A patch of protein surface made largely of small aliphatic side chains, with a few aromatic rings and hydroxyl groups among them, poses a problem of fit: a binder has to cover the nonpolar parts closely without burying polar groups that then lack partners. Here the patch spans helices and loops of a bacterial VapC family toxin from a type II toxin-antitoxin system, and the binder is a nanobody. All structures and effects described are predictions from a model, and none has been checked by experiment.

Target sequence: MSSRLLLDTHVALWWFSANPRLNAESLEEIAQSECWLSAASVWEVAIKFKLGKLPITPTAFLVAANVGGFRLLNITPSHTIATADLPVFHSDPFDRLLLAQAKLEKLTLITADNTLLAYGKNVRCL

Starting nanobody: QVQLVESGGGSVQAGGSLRLSCAASGSIEDLELVAWFRQAPGKGREGVAVILGKPIYADAVKGRFTISQDNAKNTLYLQMNSLKPEDTAMYYCAALDKSSSGARSIGLDEDLYWGQGTQVTVSS

Co-folded model of the target and the binder:
């Protein structure tokens, strides 16, 4: 019954903070699944921290992921190349990289952004 | 600069309990996070529990260990219940300073302040 999930940056943050936007069904699924977190999400946290949009540093985010049992997914040239094959529905480079990684690594991308559903069945919106 | 000193390690039979303490030289509430890590012989250091807004635990210790802090005493605690032989390890206290930018992080070991460790041995 275990799924292989890639959490986008915001979903991971909600998990770490026990944000009520994660309902009981989502919490149970994440707890029972093999969960991954991309280096792209660490990079996004770094940017938002520097801009004052997040209070958590990228190092603290990575520690929380490590303790929480998340598998860390490095960015490879194959991942970055694969972004070129994505339809131009969405221009955010972080989202495009996460989509490419999920497709290539056969992970289900869990996101709060319903516009990403257009990319296919390997994307699920909360 | 923060100095961390662990205490409370020791030997205990399986099923037993221990409480680890970590005294900080500065105000613990000025730290961005506080955490416990452990390292078993011949293995890498692994995260056990962290407080970042709320407690987060490694799967192996959920329901058995409780991380907490006492800001007035500048002390971090790890209550370890229902101990198992696989919990045998050197336990380290770690902290991240709120002033850290993280801009030149080479790795977690270099971005965190670390204590010297306290040994926990669980016999069957």
């Amino acid at each position: 019954m275990s799924s292989r999930l890639l959490l986008d940056t915001h979903v991971a943050l909600w998990w770490f903070s026990a944000n009520p936007r994660l309902n009981a069904e989502s919490l149970e699924e994440i707890a029972q699944s093999e969960c991954w977190l991309s280096a792209a999400s660490v990079w996004e946290v770094a940017i938002k921290f520097k801009l004052g949009k997040l209070p958590i540093t990228p190092t603290a985010f990575l520690v929380a992921a490590n303790v929480g049992g998340f598998r860390l997914l490095n960015i490879t040239p194959s991942h970055t190349i694969a972004t070129a094959d994505l339809p131009v529905f969405h221009s955010d480079p972080f989202d495009r990289l996460l989509l490419a990684q999920a497709k290539l690594e056969k992970l289900t991308l869990i996101t709060a952004d319903n516009t990403l559903l257009a990319y296919g069945k390997n994307v699920r919106c909360l | 600069q923060v100095q961390l000193v662990e205490s409370g390690g020791g030997s205990v039979q399986a099923g037993g309990s221990l409480r680890l303490s970590c005294a900080a030289s500065g105000s613990i509430e000025d730290l961005e996070l506080v955490a416990w890590f452990r390292q078993a012989p011949g293995k890498g250091r692994e995260g056990v529990a962290v407080i970042l807004g709320k407690p987060i635990y490694a799967d192996a210790v959920k329901g058995r260990f409780t991380i907490s802090q006492d800001n007035a005493k500048n002390t971090l605690y790890l209550q370890m219940n229902s101990l198992k032989p696989e919990d045998t390890a050197m336990y380290y206290c770690a902290a991240l300073d709120k002033s850290s930018s993280g801009a030149r992080s080479i790795g977690l070991d270099e971005d965190l302040y670390w204590g010297q460790g306290t040994q926990v041995t669980v016999s069957s």

Residues are numbered sequentially along each chain, not by an antibody scheme. At the outset, the nanobody's CDR1 hydrogen-bonds to target Thr57 and touches Ala60 and Val63. CDR2 reaches target Phe16, Ser17, Ala18, Ile56, Ala60 and Val67, while CDR3 lies along the helix carrying Thr59, Ala60, Leu62 and Val63. Every mutation is in the nanobody, and each mutant is compared with the baseline, the best design up to that point.

Glu32Gln + Leu96Arg ranks far lower than the starting design. In the baseline, Glu32 of CDR1 hydrogen-bonds to both the backbone and side chain of target Thr57, and Leu96 of CDR3 rests on target Thr59 and Ala60. The mutant yields no reliable binding geometry, so its contacts cannot be read. Losing the carboxylate could weaken the hydrogen bonding, and arginine brings a charge to a snug, uncharged spot, but the two effects cannot be separated.

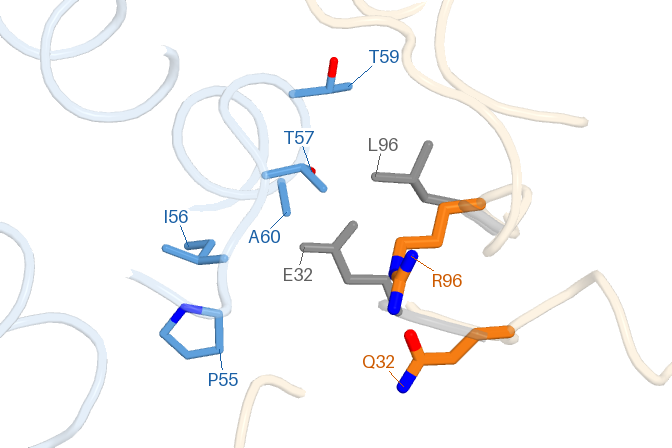
Glu32Gln + Leu96Arg laid onto the earlier pose near target Thr57, Thr59 and Ala60, with old side chains in gray, new ones in orange and target residues in blue. These views use one predicted model apiece and draw its polar contacts as dashes; some don't hold up in repeat predictions, and the text doesn't count them.

With Ala58Pro + Asp111Glu, predicted binding is essentially unchanged. Proline in CDR2 presses against target Val67, which alanine only grazed. In CDR3, the longer glutamate still touches target Thr59 but gives up aspartate's hydrogen bond to it, and binder Lys54 slips off target Ser17. Gains and losses may cancel, or each may matter little. Neither mutation is kept.

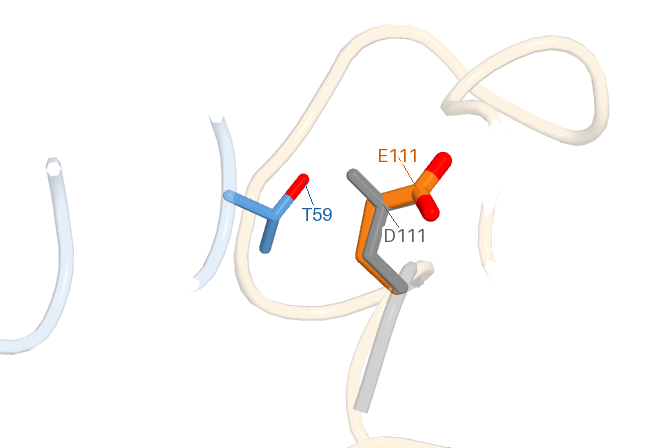
Asp111Glu beside target Thr59.

Ile56Phe + Leu108Val ranks level with the baseline. At CDR2 position 56, isoleucine touches target Phe16, whereas the phenylalanine ring also reaches Trp15, Val67 and Gly68. The shorter valine in CDR3 keeps target Leu62 but loses Val63. Elsewhere, binder Phe37 picks up target Val63, the backbone of binder Gly47 hydrogen-bonds to target Asn66, and binder Lys54 leaves target Ala18. The contacts are redistributed with no net benefit, and the baseline stands.

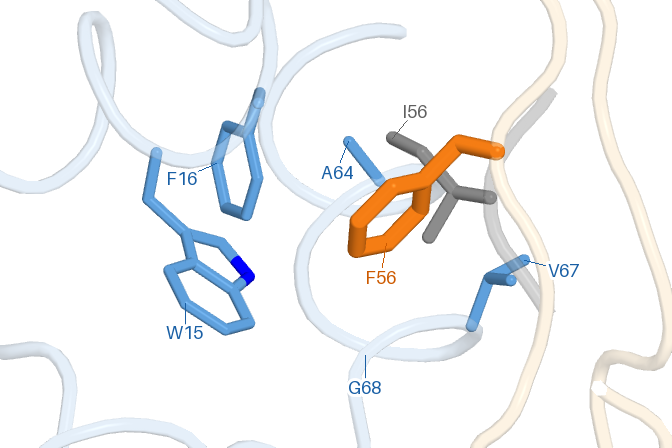
Ile56Phe among target Trp15, Phe16, Ala64, Val67 and Gly68.

Ser101Val + Leu112Phe, both in CDR3, is disfavored by the calculation. Valine settles against target Pro58, which serine merely brushed, and phenylalanine meets target Val63 just as leucine did. These contacts do not explain the decline, though they show that larger nonpolar side chains do not automatically help.

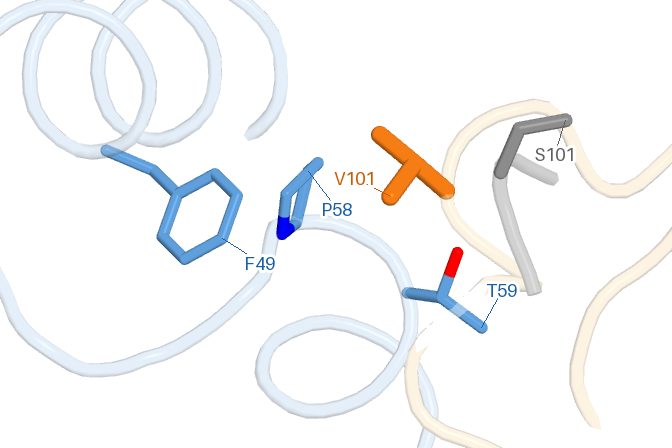
Ser101Val near target Phe49, Pro58 and Thr59, with the old binder laid onto the new pose.

Ala58Val is expected to be a much weaker binder. This CDR2 alanine sits at the fringe of target Val67, and with valine in its place the model finds no dependable pose. Since the similarly sized proline was tolerated in an earlier pair, bulk alone is an unlikely explanation. Valine's branching next to the backbone may fit poorly here or disturb the nanobody's local shape.

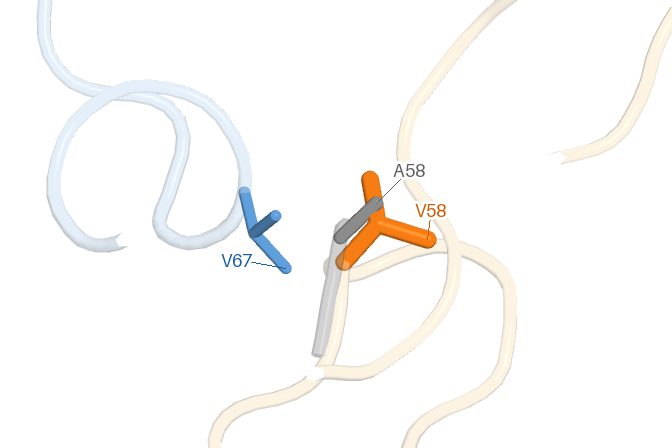
Ala58Val next to target Val67.

Leu52Asp + Ser100Ala underperforms severely in silico. Leu52 of CDR2 lies against target Ile56 and Ala60, while Ser100 of CDR3 hardly reaches target Thr57. No trustworthy pose emerges for the mutant. Aspartate is the likelier culprit, since stripping water from a carboxylate to set it against hydrocarbon is costly, but neither mutation is tested alone.

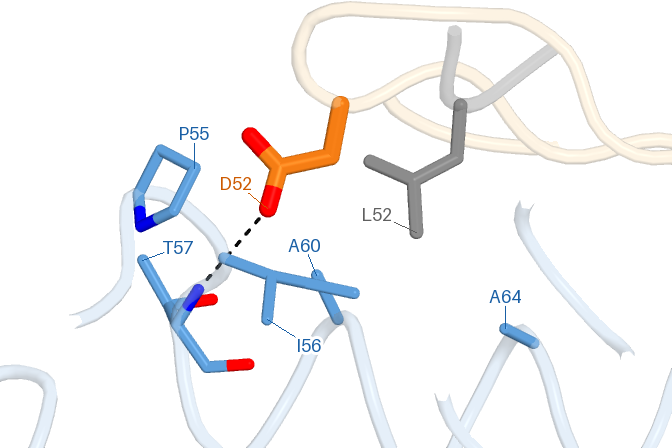
Leu52Asp near target Pro55, Ile56, Thr57, Ala60 and Ala64.

For Ser100Lys + Gly102Ala, predicted binding is reduced. Both CDR3 positions are peripheral: lysine finds no stable partner where serine skimmed target Thr57, and alanine only skims target Pro58 and Thr59, much as glycine did Thr59. The more telling change is in CDR1, where Glu32 loses its hydrogen bonds and packing with target Thr57. Binder Phe37 and Val50 gain contact with target Val63, and Val50 with Ala64 too. This suggests that the nanobody shifts, trading a polar anchor for packing that does not repay the loss.

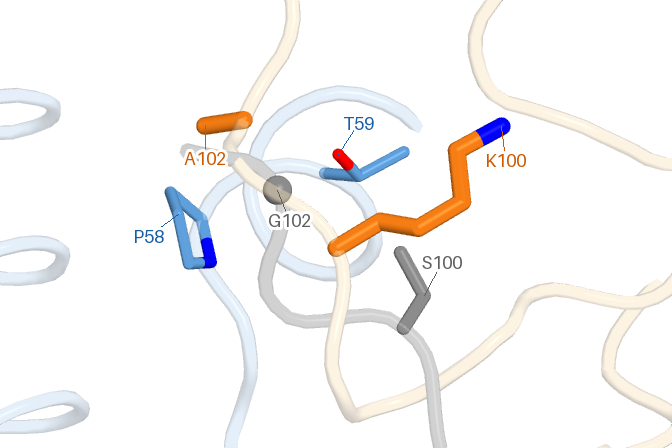
Ser100Lys + Gly102Ala, with target Pro58 and Thr59.

Lys54Arg + Ser99Pro ranks higher and becomes the new baseline. Lysine in CDR2 simply rested on target Ser17 and Ala18, whereas arginine keeps Ala18 and hydrogen-bonds to the backbone of target Trp15 and Phe16. Its flat guanidinium group is well suited to the carbonyls left exposed near the end of a helix. In CDR3, Ser99 had no lasting contact, but proline fits against target Phe49 and Thr57 and may also stiffen the loop. Either mutation or both could account for the gain.

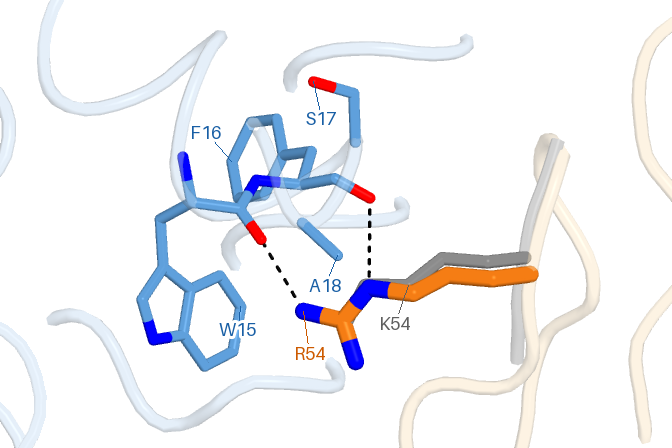
Lys54Arg alongside target Trp15, Phe16, Ser17 and Ala18.

Tyr57Phe leaves predicted binding about where it was. The CDR2 tyrosine brushes target Val67 and Gly68, and phenylalanine brushes only Val67. A backbone hydrogen bond appears between binder Gly47 and target Asn66, without evident benefit. The tyrosine hydroxyl seems to contribute little, and the mutation is not adopted.

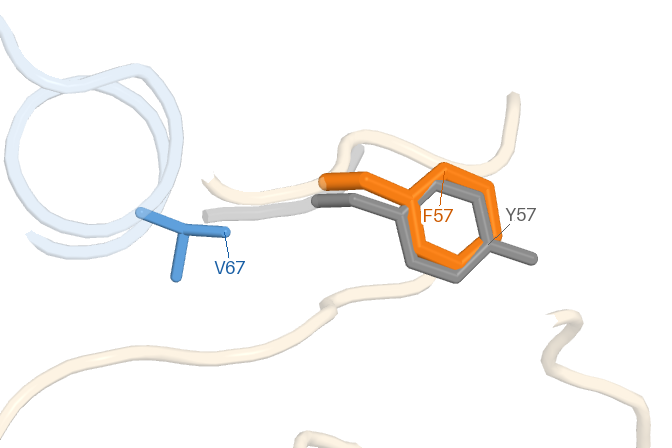
Tyr57Phe near target Val67.

Leu108Ser is neither favored nor disfavored by the calculation. In the current baseline, this CDR3 leucine leans on target Leu62. Serine abandons that contact and only grazes target Thr59, while binder Ile106 moves onto target Pro58. The loop may compensate, or the leucine's contact may be worth little. Leucine stays.

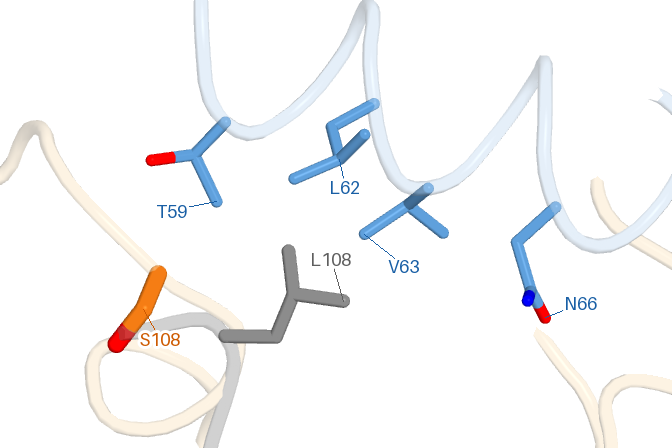
Leu108Ser, with target Thr59, Leu62, Val63 and Asn66.

Ser105Gly performs on a par with the baseline in silico. A faint contact between this CDR3 serine and target Thr59 disappears, and binder Leu108 regains target Val63. So marginal a side chain apparently costs little to remove, but nothing is gained and the baseline is unchanged.

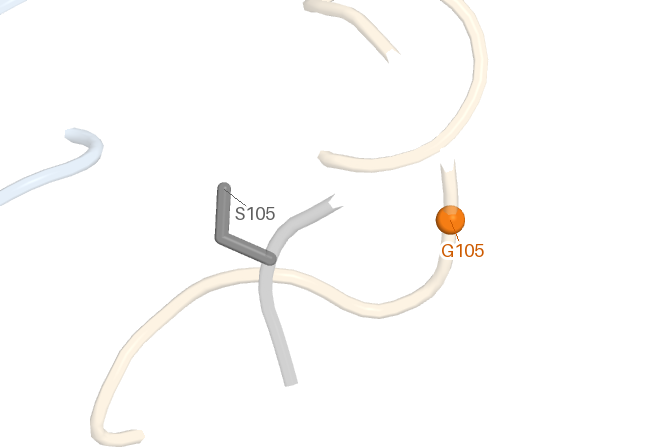
Ser105Gly, with the old binder laid onto the new pose and no target residue close enough to draw.

Gly53Phe outperforms the baseline in silico and is carried forward. Glycine at this CDR2 position makes no consistent contact, while the new ring packs against target Phe16, Ser17 and Ile56. Because this is a single mutation, the gain can be assigned to it. The ring probably fills unused space and covers nonpolar surface between two separate stretches of the target chain, next to the hydrogen bonds of binder Arg54.

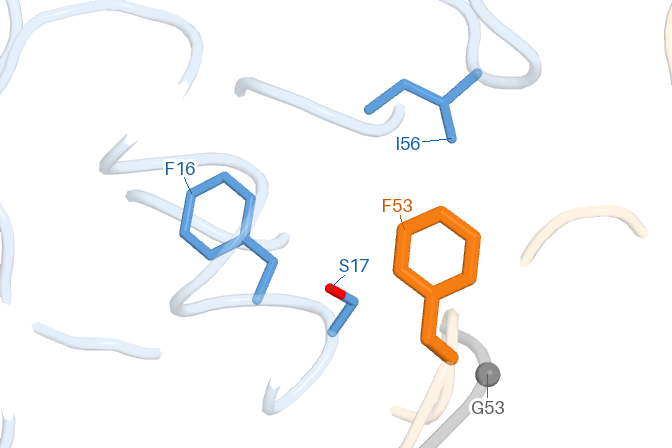
Gly53Phe with target Phe16, Ser17 and Ile56.

Predicted binding is sharply reduced by Tyr57Phe + Ala58Trp. Both original CDR2 residues lie at the edge of target Val67. Phe57 now makes no persistent contact, while Trp58 hydrogen-bonds to the backbone of target Phe16 and packs on Phe16 and Ala64. That looks attractive, but binder Phe53 loses its own contact with target Phe16. Since Tyr57Phe alone was neutral on an earlier baseline, tryptophan is the probable cause, perhaps by disrupting the neighboring fit. The pair is discarded.

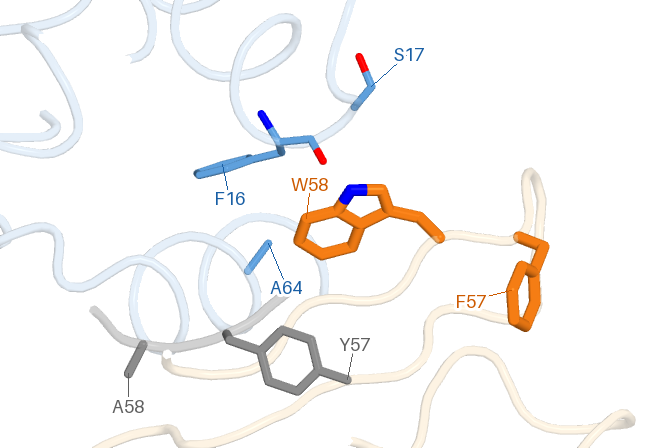
Tyr57Phe + Ala58Trp near target Phe16, Ser17 and Ala64, with the old binder laid onto the new pose.

Glu32Val + Leu33Gln, in CDR1, ranks lower. Valine cannot reproduce glutamate's hydrogen bonds to target Thr57 and loses steady contact altogether. Glutamine, replacing a leucine that covered target Ala60 and Val63, hydrogen-bonds to the backbone of target Pro55 and Thr57 and touches target Ile56 and Ala60.

The rest of the interface rearranges as well. Binder Val50 gains target Val63 and Ala64, and the backbone of binder Leu96 bonds to target Thr57. Meanwhile, binder Ile56, Leu96 and Pro99 lose target Val67, Thr59 and Thr57, respectively. The new hydrogen bonds apparently do not make up for the original anchor and packing.

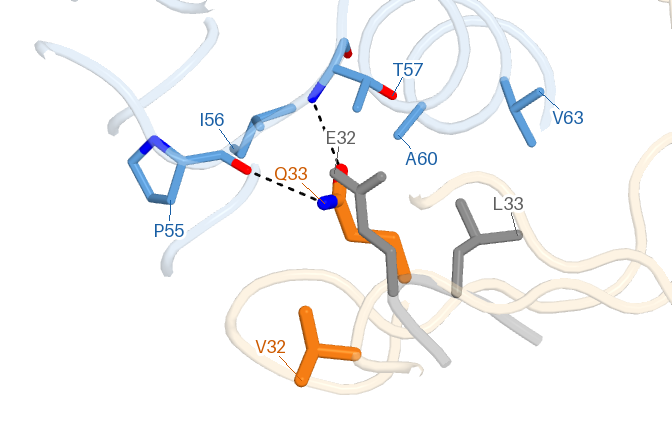
Glu32Val + Leu33Gln near target Pro55, Ile56, Thr57, Ala60 and Val63.

Ile28Leu + Gly107Thr is expected to bind about as well as the baseline. Position 28 in CDR1 has no regular contact with either side chain. In CDR3, threonine loses glycine's slight touch on target Thr59, and binder Leu112 parts from target Val63. Both mutations lie outside the main contact area, which fits their small effect, and neither is retained.

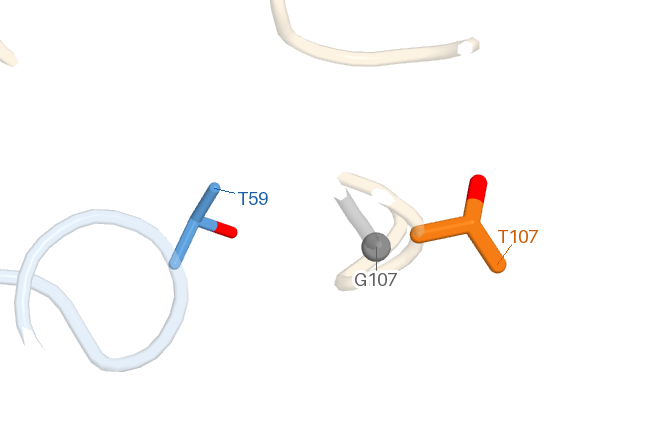
Gly107Thr near target Thr59.

The best design overall carries Gly53Phe + Lys54Arg + Ser99Pro. It ranks far higher than the starting nanobody, and its interface is predicted with confidence.

Final nanobody: QVQLVESGGGSVQAGGSLRLSCAASGSIEDLELVAWFRQAPGKGREGVAVILFRPIYADAVKGRFTISQDNAKNTLYLQMNSLKPEDTAMYYCAALDKPSSGARSIGLDEDLYWGQGTQVTVSS

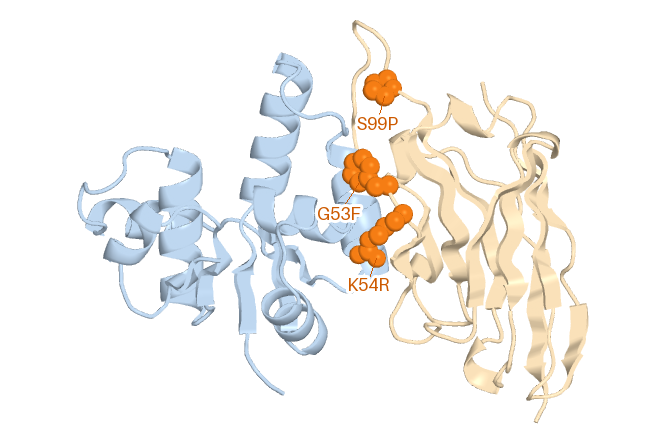
The whole final complex, with the target in pale blue, the nanobody in pale orange and side chains that differ from the start as orange spheres.

For this target, the predictions favor a nonpolar center held between well-placed hydrogen bonds. Binder Leu33, Val50, Leu52, Ile56 and Leu96, joined by framework Phe37, supply the center by covering target Ala60, Val63, Val67 and their neighbors. On one side, they favor a carboxylate at binder position 32, bonded to target Thr57, and every mutant that replaces or dislodges it ranks lower. On the other, they favor an aromatic ring at binder position 53 against target Phe16, Ser17 and Ile56. Arginine at 54, reaching the backbone of target Trp15 and Phe16, and proline at 99, against target Phe49 and Thr57, are favored as a pair. The nanobody's Leu108 and the hydrogen bond from its Asp111 appear more negotiable.

The calculations argue against valine at binder position 58. With less certainty, because the mutations came in pairs, they also argue against tryptophan there and against charged residues at binder positions 52 and 96. Added contacts are most promising where they fill vacant space and leave the existing anchors in place.